Engineer: The target is the sulfur carrier subunit of molybdopterin synthase from Aeromicrobium, and the binder is a nanobody.

Target sequence: MTRIRLFAAARHSVGRAEFGLEELDLNDPTTVGAIIEALSGYAPGARRVLEGCSVLVDGERRSSGGRVEGAQTVDLLPPFAGG

Starting nanobody: QVQLQESGGGLVQPGGSLRLSCAASGLSISTELMSWYRQAPGKERELVATTIGGGSFAQYADSVKGRFTISRDNAKNTVSLQMNSLKPEDTAVYYCNLDVPSDYGSIEYWGQGTQVTVSS

Structure prediction before any mutation:
Amino acid sequence: MTRIRLFAAARHSVGRAEFGLEELDLNDPTTVGAIIEALSGYAPGARRVLEGCSVLVDGERRSSGGRVEGAQTVDLLPPFAGG
Amino acid sequence: QVQLQESGGGLVQPGGSLRLSCAASGLSISTELMSWYRQAPGKERELVATTIGGGSFAQYADSVKGRFTISRDNAKNTVSLQMNSLKPEDTAVYYCNLDVPSDYGSIEYWGQGTQVTVSS
């Protein structure tokens, strides 16, 4: 089961740190872009934050058209905000 | 129980190099977000480098880009920080961090830290 994990500002913008992919009820084939779109609807202002995130499928960065089939994790990491 | 143990700190001259290691036990880090933070005396702890498992992704603070490299060895369950071209301002206690998401928040684990001193 694919876990979607949100870190830092992504977590705060959506109000939740983790989803199962099936919770988003997406059609196959599921892509990074479809996940972002579904999560963007979870809270006001989330889209802006999520659109700035790097999306990692099993630790490899993928663009919005990237497939997530068979992945263990999909991670949303906002730009490095360390300071 | 999950434990993180840093090693590899020490005293080095400006321009020198050190390699820090963080050994994790009690949890596989193969898919997890691992970070190095540092804290100089009288300053707030700051994020230095981050990697997440499954691939080669890494991010760095601007102050260390091009000089520091984070890496992981999933077989040894360790994450490392190669620090080159060290400067006196890199002097700090360096901490390994593991952030594990859980529903609405996360559980963070920290090592006890390793001292890096760059003498000027």

How does this design sit on the target?

Analyst: The structures and outcomes here are all predictions, with no experimental measurements behind them. Numbering runs sequentially along each chain, without an antibody scheme.

The nanobody's L33 in CDR1 and I52 and F57 in CDR2 cover a largely hydrophobic patch formed by target F7, S54, L56, D75 and L77. Binder L47, Q59 and A61 surround target F80. Binder E32 and D99 form salt bridges with target R5 and R11, respectively, and the T31 backbone hydrogen-bonds to that same R5. In CDR3, P101 rests against target R5, F7 and A17, Y104 lies along target R16, and D103 pairs backbones with target A17 and E18.

Engineer: What happens with E32->R/S56->R/S102->N/G105->R?

Analyst: E32 pairs with target R5, while the other three only graze the target, at G59, A17, E18 and R11. The step is predicted to be neutral, so the starting design remains the template, the design that each new step builds on. R32 has no stable contact, but binder D103 gains a salt bridge to target R16, and S106 meets target R11. These gains may offset the lost bridge.

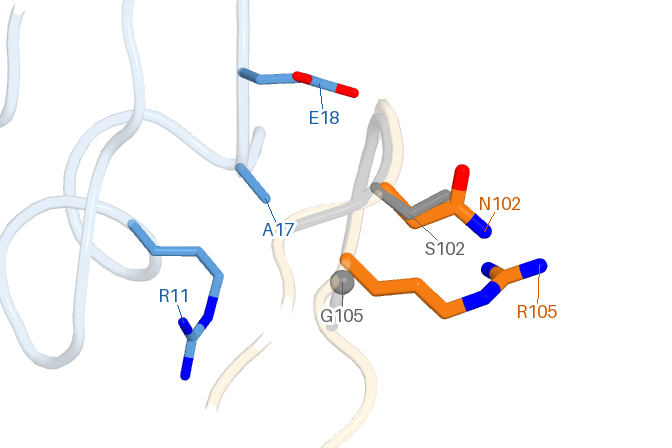
S102->N and G105->R near target R11, A17 and E18, with old side chains gray, new ones orange and target residues blue. Dashes in these pictures mark polar contacts in a single prediction; some don't hold up in repeat predictions, and the text doesn't count them.

Engineer: And E108->Q on its own?

Analyst: E108, in CDR3, has no lasting contact with the target. The mutation is predicted to boost binding and enters the template. Q108 brushes target R11, and binder Q59 gains a hydrogen bond to the backbone of target P78. That distant bond may help, though the contacts don't show why removing this charge would produce it.

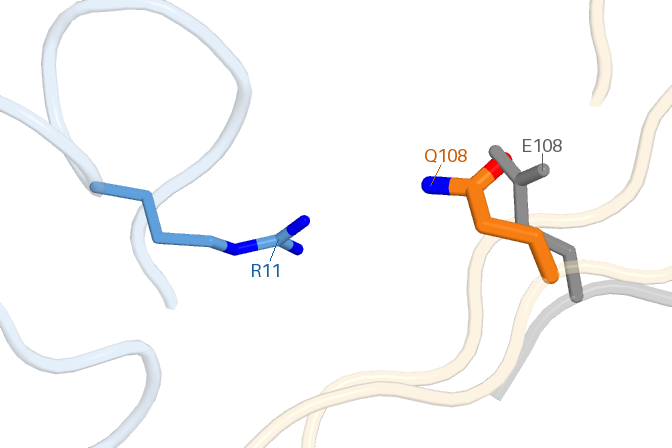
E108->Q beside target R11.

Engineer: How about S56->K/Q59->W in CDR2?

Analyst: S56 skims target G59 and E60, while Q59 bonds to target P78 and leans on F80. This pair is predicted to be strongly deleterious. W59 still meets target F80 but loses the hydrogen bond, and K56 makes little contact. Binder L33 also parts from target L77, and F57 from target S54. The bulky indole may unsettle the hydrophobic patch, although the lysine could share the blame.

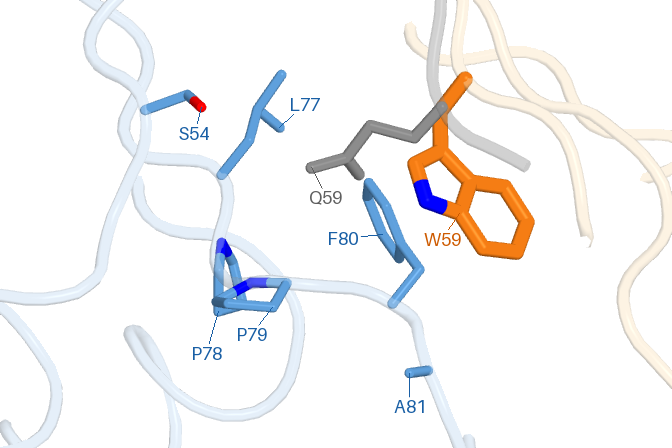
Q59->W among target S54, L77, P78, P79, F80 and A81.

Engineer: What does L33->A/G55->E/D103->I/G105->H do?

Analyst: L33 covers target F7 and L77, and both glycines make only glancing contact. D103 bonds through its backbone to target E18, placing two acids close together. The predicted effect is neutral, and the template stays. A33 keeps only target F7, E55 reaches target G59 and E60, and I103 pairs backbones with target A17 and E18 without the repulsion. Gains and losses plausibly cancel.

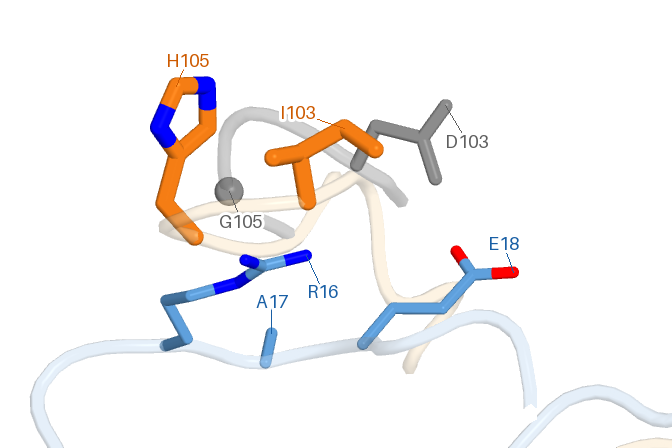
D103->I and G105->H alongside target R16, A17 and E18.

Engineer: Take G55->F/S56->V/S102->N/S106->P.

Analyst: G55 and S56 lie lightly against target G59 and E60, and S102 against target A17 and E18. S106 hydrogen-bonds to target R11. Together the mutations are predicted to diminish binding sharply. F55 settles on target D58 and G59, and some contacts appear elsewhere, but P106 loses its partner. The bridge from E32 to target R5 and the bond from Q59 to target P78 also go. Proline may distort CDR3, but no single cause is isolated.

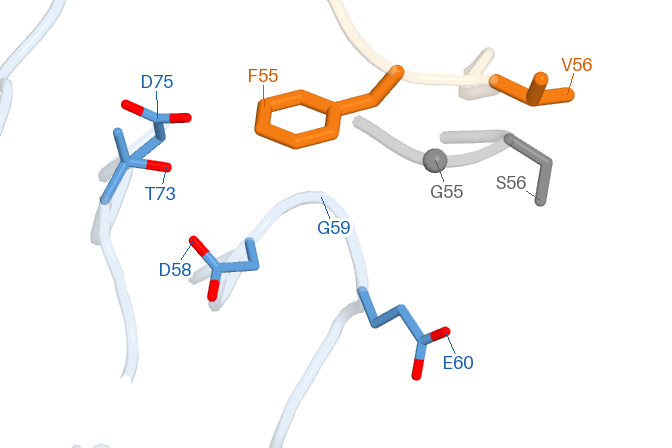
G55->F and S56->V near target D58, G59, E60, T73 and D75.

Engineer: What about L33->I/G55->S/F57->I?

Analyst: L33 sits on target F7 and L77, G55 brushes target G59 and E60, and F57 spans target S54, L56 and L77. The step is predicted to be severely deleterious. No reliable bound arrangement emerges, so there are no new contacts to interpret. Reshaping two central hydrophobic side chains at once may spoil the fit, even though both stay nonpolar.

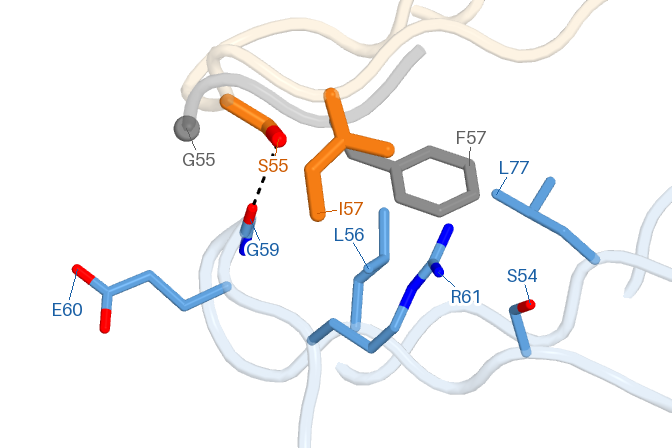
F57->I and G55->S with target S54, L56, G59, E60, R61 and L77.

Engineer: And I52->R/G54->S?

Analyst: I52 nestles against target F7, L56 and D75, and G54 just reaches target G59. Binding is predicted to diminish greatly, and the nanobody's placement is again uncertain. A likely reason is that a long, charged arginine fits poorly between hydrophobic residues, even with an aspartate nearby. The serine's share is unknown.

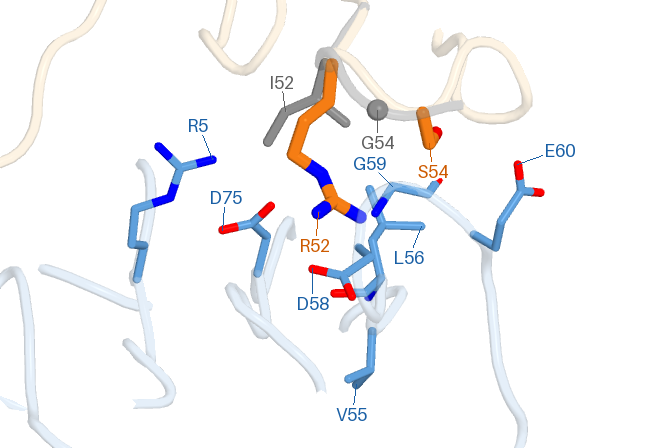
I52->R and G54->S, laid onto the earlier design's pose, near target R5, L56, G59 and D75.

Engineer: How does D99->L fare?

Analyst: D99, in CDR3, touches target F7 and forms the salt bridge with R11. The mutation is predicted to be deleterious. Leucine keeps the contact with target F7 but cannot pair with the arginine. Binder S56 and F57 gain hydrogen bonds, while contacts with target S54, L77 and P78 are lost. The acid seems to offer something that a similarly sized hydrophobic group cannot.

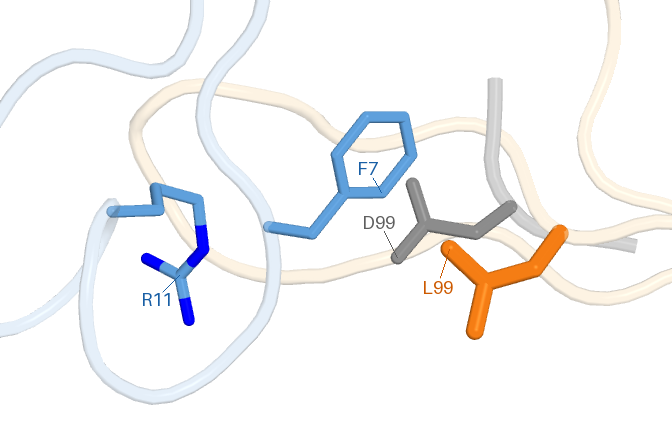
D99->L beside target F7 and R11.

Engineer: What about I52->L?

Analyst: I52 contacts target F7, L56 and D75. Swapping it for its isomer is predicted to be neutral, so the template keeps isoleucine. L52 holds the same partners and adds target L77, but other contacts slip, including the bond from Q59 to target P78. The site appears to accept either shape.

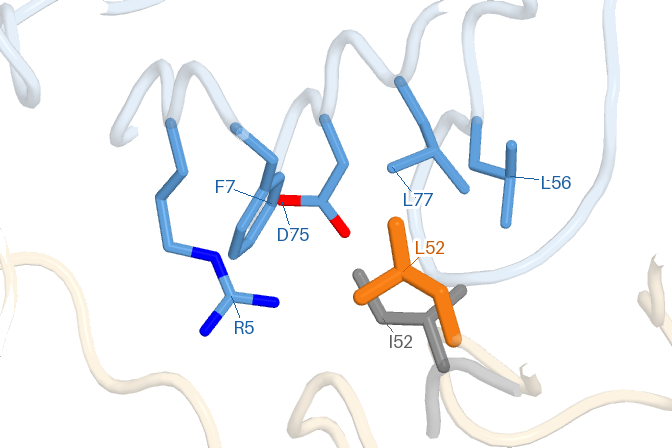
I52->L among target R5, F7, L56, D75 and L77.

Engineer: And the combination I52->L/D103->G?

Analyst: I52 has those same contacts, and D103 bonds to target E18 while holding a like charge near it. This step is predicted to be beneficial, and both mutations join the template. L52 again adds target L77, and G103 pairs its backbone with target A17 and E18. Since the leucine alone is neutral, glycine probably makes the difference, by removing repulsion or letting the loop fit more closely. Isoleucine also removed that charge without a net gain, but it came with other mutations.

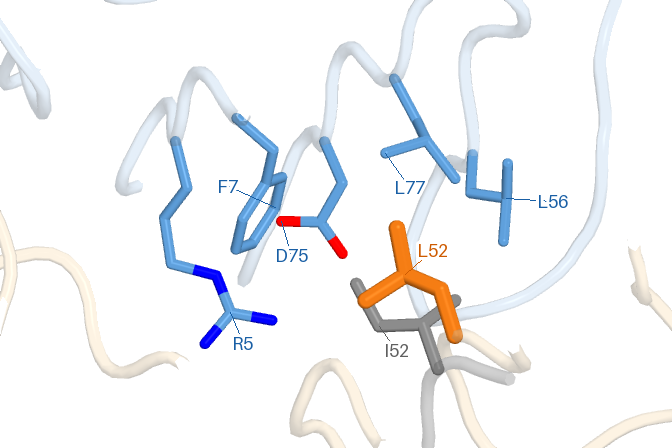
I52->L against target R5, F7, L56, D75 and L77.

Engineer: What does L33->I do by itself?

Analyst: L33 rests on target F7 and L77. The change is predicted to diminish binding. I33 keeps both partners, but neighboring binder L52 loses target F7, and new contacts from D99 and Y104 apparently don't compensate. Isoleucine branches closer to the backbone, which may disturb how these side chains share the aromatic ring.

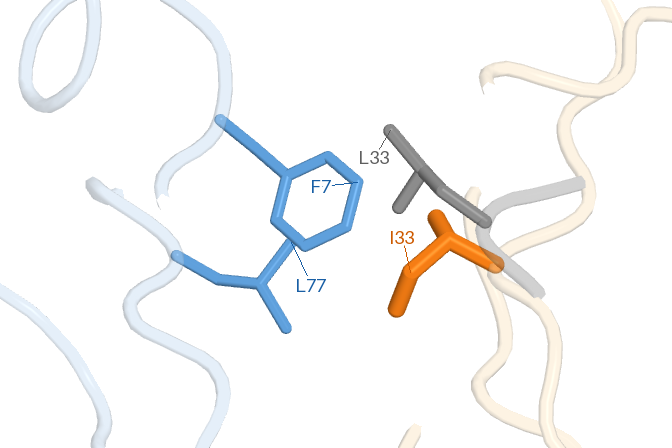
L33->I beside target F7 and L77.

Engineer: Consider E32->N/G105->Y.

Analyst: E32 bridges to target R5, and G105 grazes target R11 and A17. The pair is predicted to be neutral and is not kept. N32 hydrogen-bonds to target R5, while Y105 scarcely reaches target A17. As with the earlier arginine at binder position 32, the salt bridge looks dispensable.

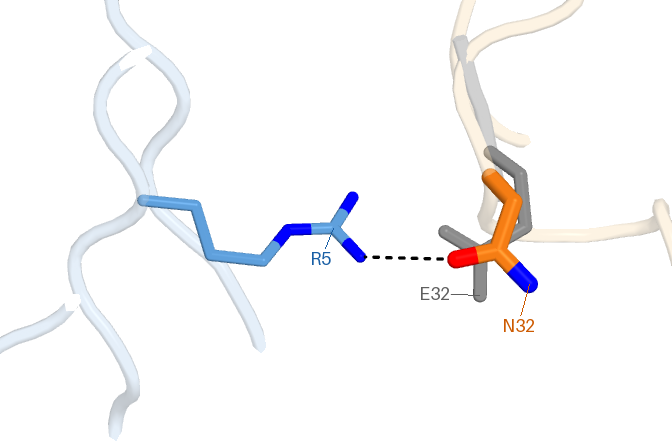
E32->N facing target R5.

Engineer: What comes of L52->I/G105->D?

Analyst: L52 meets target F7, L56, D75 and L77, while G105 sits at the rim near target R11 and A17. Binding is predicted to stay about level, leaving the template unchanged. I52 gives up target L77, D105 makes little contact, and Y104 gains a backbone bond to target A17. This supports the idea that leucine and isoleucine are nearly interchangeable at position 52.

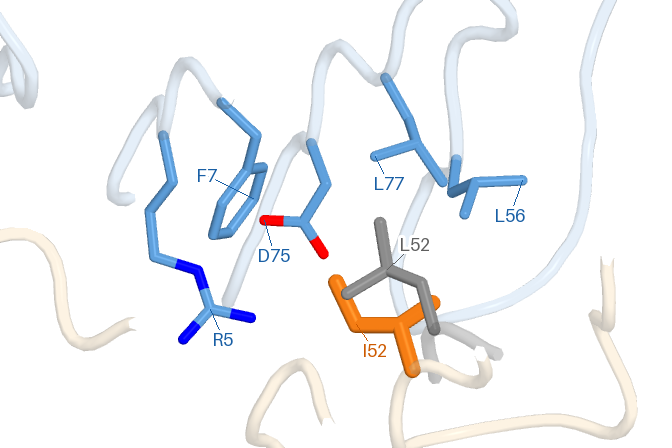
L52->I with target R5, F7, L56, D75 and L77.

Engineer: How about T31->S/L33->V/G55->L/D99->E?

Analyst: T31 bonds through its backbone to target R5, and L33 covers target F7 and L77. In this template, G55 and D99 only skim target G59 and F7, respectively. The set is predicted to be highly deleterious. S31 and V33 retain their partners, and E99 even bridges to target R11, but L52 loses target F7 and Q59 its bond to target P78. Valine branches like isoleucine and may cause the same trouble at position 33, though the other mutations could contribute.

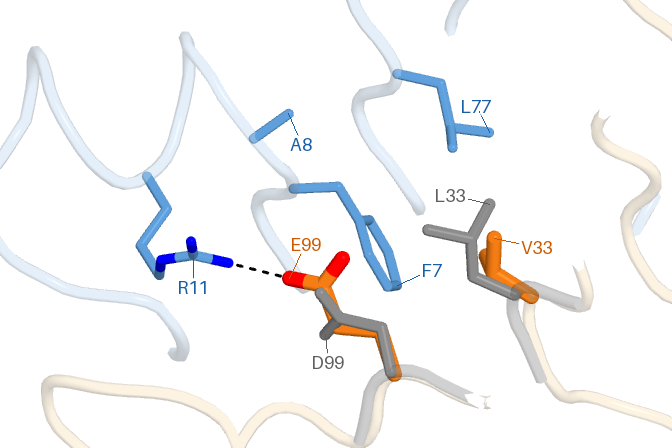
D99->E and L33->V near target F7, A8, R11 and L77.

Engineer: And L33->F/D99->P/S102->A/Y104->H?

Analyst: L33 lies on target F7 and L77, and Y104 on target R16. D99 lightly touches target F7, as S102 does target A17 and E18. These mutations are predicted to diminish binding drastically, and no dependable pose results. A larger ring could crowd the central patch, and proline could bend CDR3, but there are no contacts to confirm either idea.

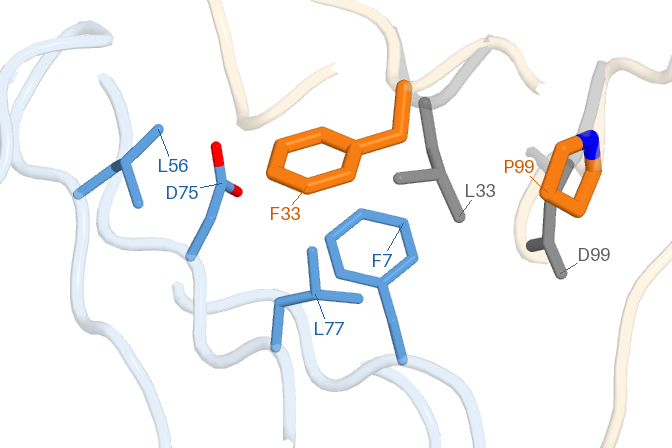
L33->F and D99->P, laid onto the earlier design's pose, with target F7, L56, D75 and L77.

Engineer: What happens with G53->K/D99->S?

Analyst: G53 makes faint contact with target G59, and D99 with target F7. The predicted effect is strongly deleterious. K53 gains a salt bridge to target D58, and binder S99, L33 and L47 engage the target's tail, from A81 to G83. Meanwhile L52 loses target F7 and Q59 its bond to target P78. Contacts with a presumably flexible tail may be a poor trade for those.

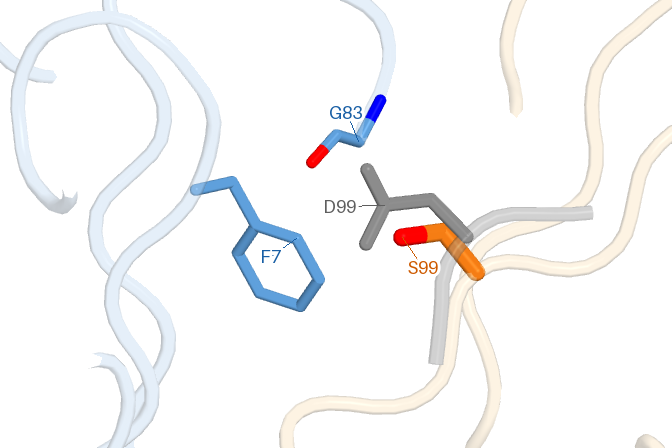
D99->S with target F7 and G83.

Engineer: What about Q59->I?

Analyst: Q59 lies against target L77 and F80 and hydrogen-bonds to the backbone of P78. Replacing it is predicted to diminish binding. I59 retains only target F80, and binder L52 loses target L77. Like tryptophan before it, isoleucine fails to reproduce the hydrogen bond, suggesting that this site prefers a slender side chain with a polar tip.

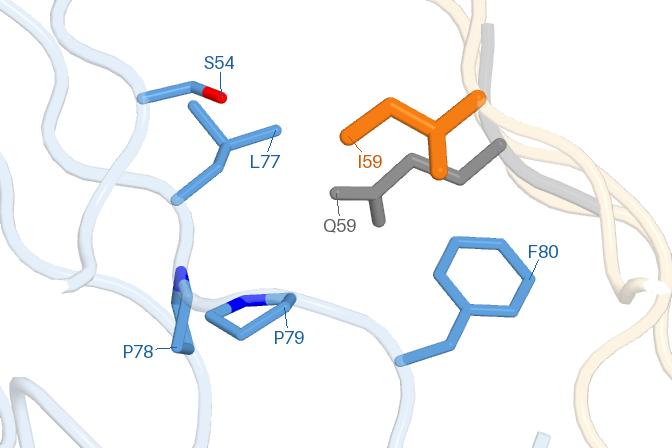
Q59->I near target S54, L77, P78, P79 and F80.

Engineer: How does S28->D/G105->D/S106->A turn out?

Analyst: S28, in CDR1, has no settled contact. G105 and S106 graze target R11, and the glycine also brushes target A17. The step is predicted to boost binding, and all three mutations enter the template. A106 now rests against target R11, and Y104 gains a backbone bond to target A17, while D28 stays clear and D105 remains peripheral. A snugger CDR3 is plausible, but similar contacts appear in neutral steps, so they don't fully explain the gain.

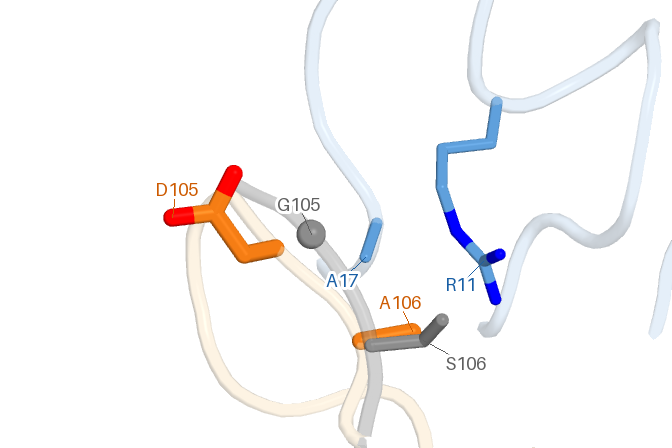
S106->A and G105->D beside target R11 and A17.

Engineer: And G54->R/G55->Y/S56->G/V100->I?

Analyst: The two CDR2 glycines just reach target G59, while S56 and CDR3's V100 have no persistent partner. The combination is predicted to be beneficial and becomes the template. Y55 lies across target G59 and E60, R54 only brushes target G59, and G56 and I100 stay out of contact. The tyrosine may add useful surface, perhaps helped by the flexible glycine beside it. It cannot take sole credit, since glutamate and phenylalanine at position 55 also reach this target loop in steps that bring no gain.

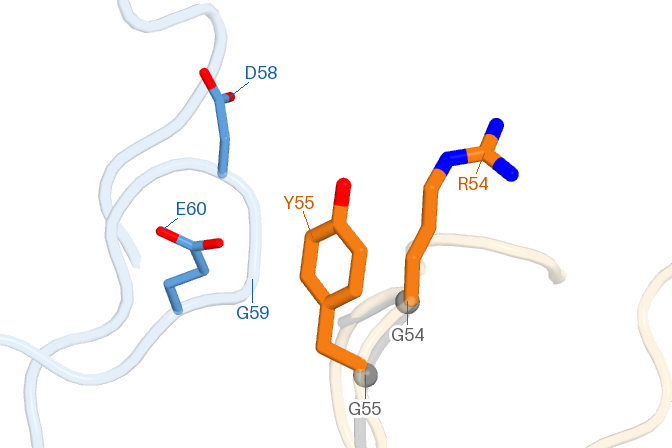
G55->Y and G54->R next to target D58, G59 and E60.

Engineer: Which design comes out best overall?

Analyst: That template does, and it is predicted to bind far better than the start. It carries S28->D/I52->L/G54->R/G55->Y/S56->G/V100->I/D103->G/G105->D/S106->A/E108->Q.

Final nanobody: QVQLQESGGGLVQPGGSLRLSCAASGLDISTELMSWYRQAPGKERELVATTLGRYGFAQYADSVKGRFTISRDNAKNTVSLQMNSLKPEDTAVYYCNLDIPSGYDAIQYWGQGTQVTVSS

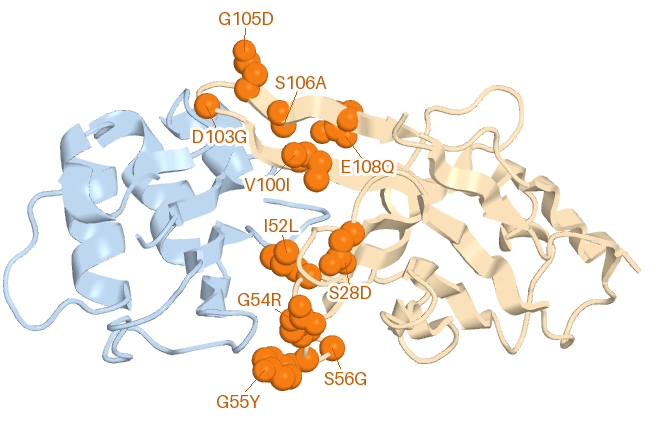
The whole final complex, with the target pale blue, the binder pale orange and side chains that differ from the start as orange spheres.

Engineer: So what does this target want from a binder?

Analyst: The predictions favor a closely fitted hydrophobic center over target F7, L56 and L77. On the binder, that means leucine at 33, leucine or isoleucine at 52, and probably phenylalanine at 57. Beside it they favor Q59, which can reach the target backbone while helping L47, T50 and A61 enclose target F80.

In CDR3, they favor aspartate at 99 near target R11 and glycine at 103, pairing backbones with target A17 and E18 without presenting an acid. Binder P101, Y104 and A106 complete that face. Target R5 is held by T31 and E32, though its salt bridge seems optional. The rim offers more freedom: binder position 105 tolerates varied side chains, and the best design extends CDR2's coverage with Y55.

The predictions argue against isoleucine at binder positions 33 or 59 and leucine at 99. With less certainty, because these come in combinations, they also disfavor charge at 52 or 53, valine or phenylalanine at 33, tryptophan at 59, and new prolines in CDR3. Extra contacts at the edge look worthwhile only while the central fit is preserved.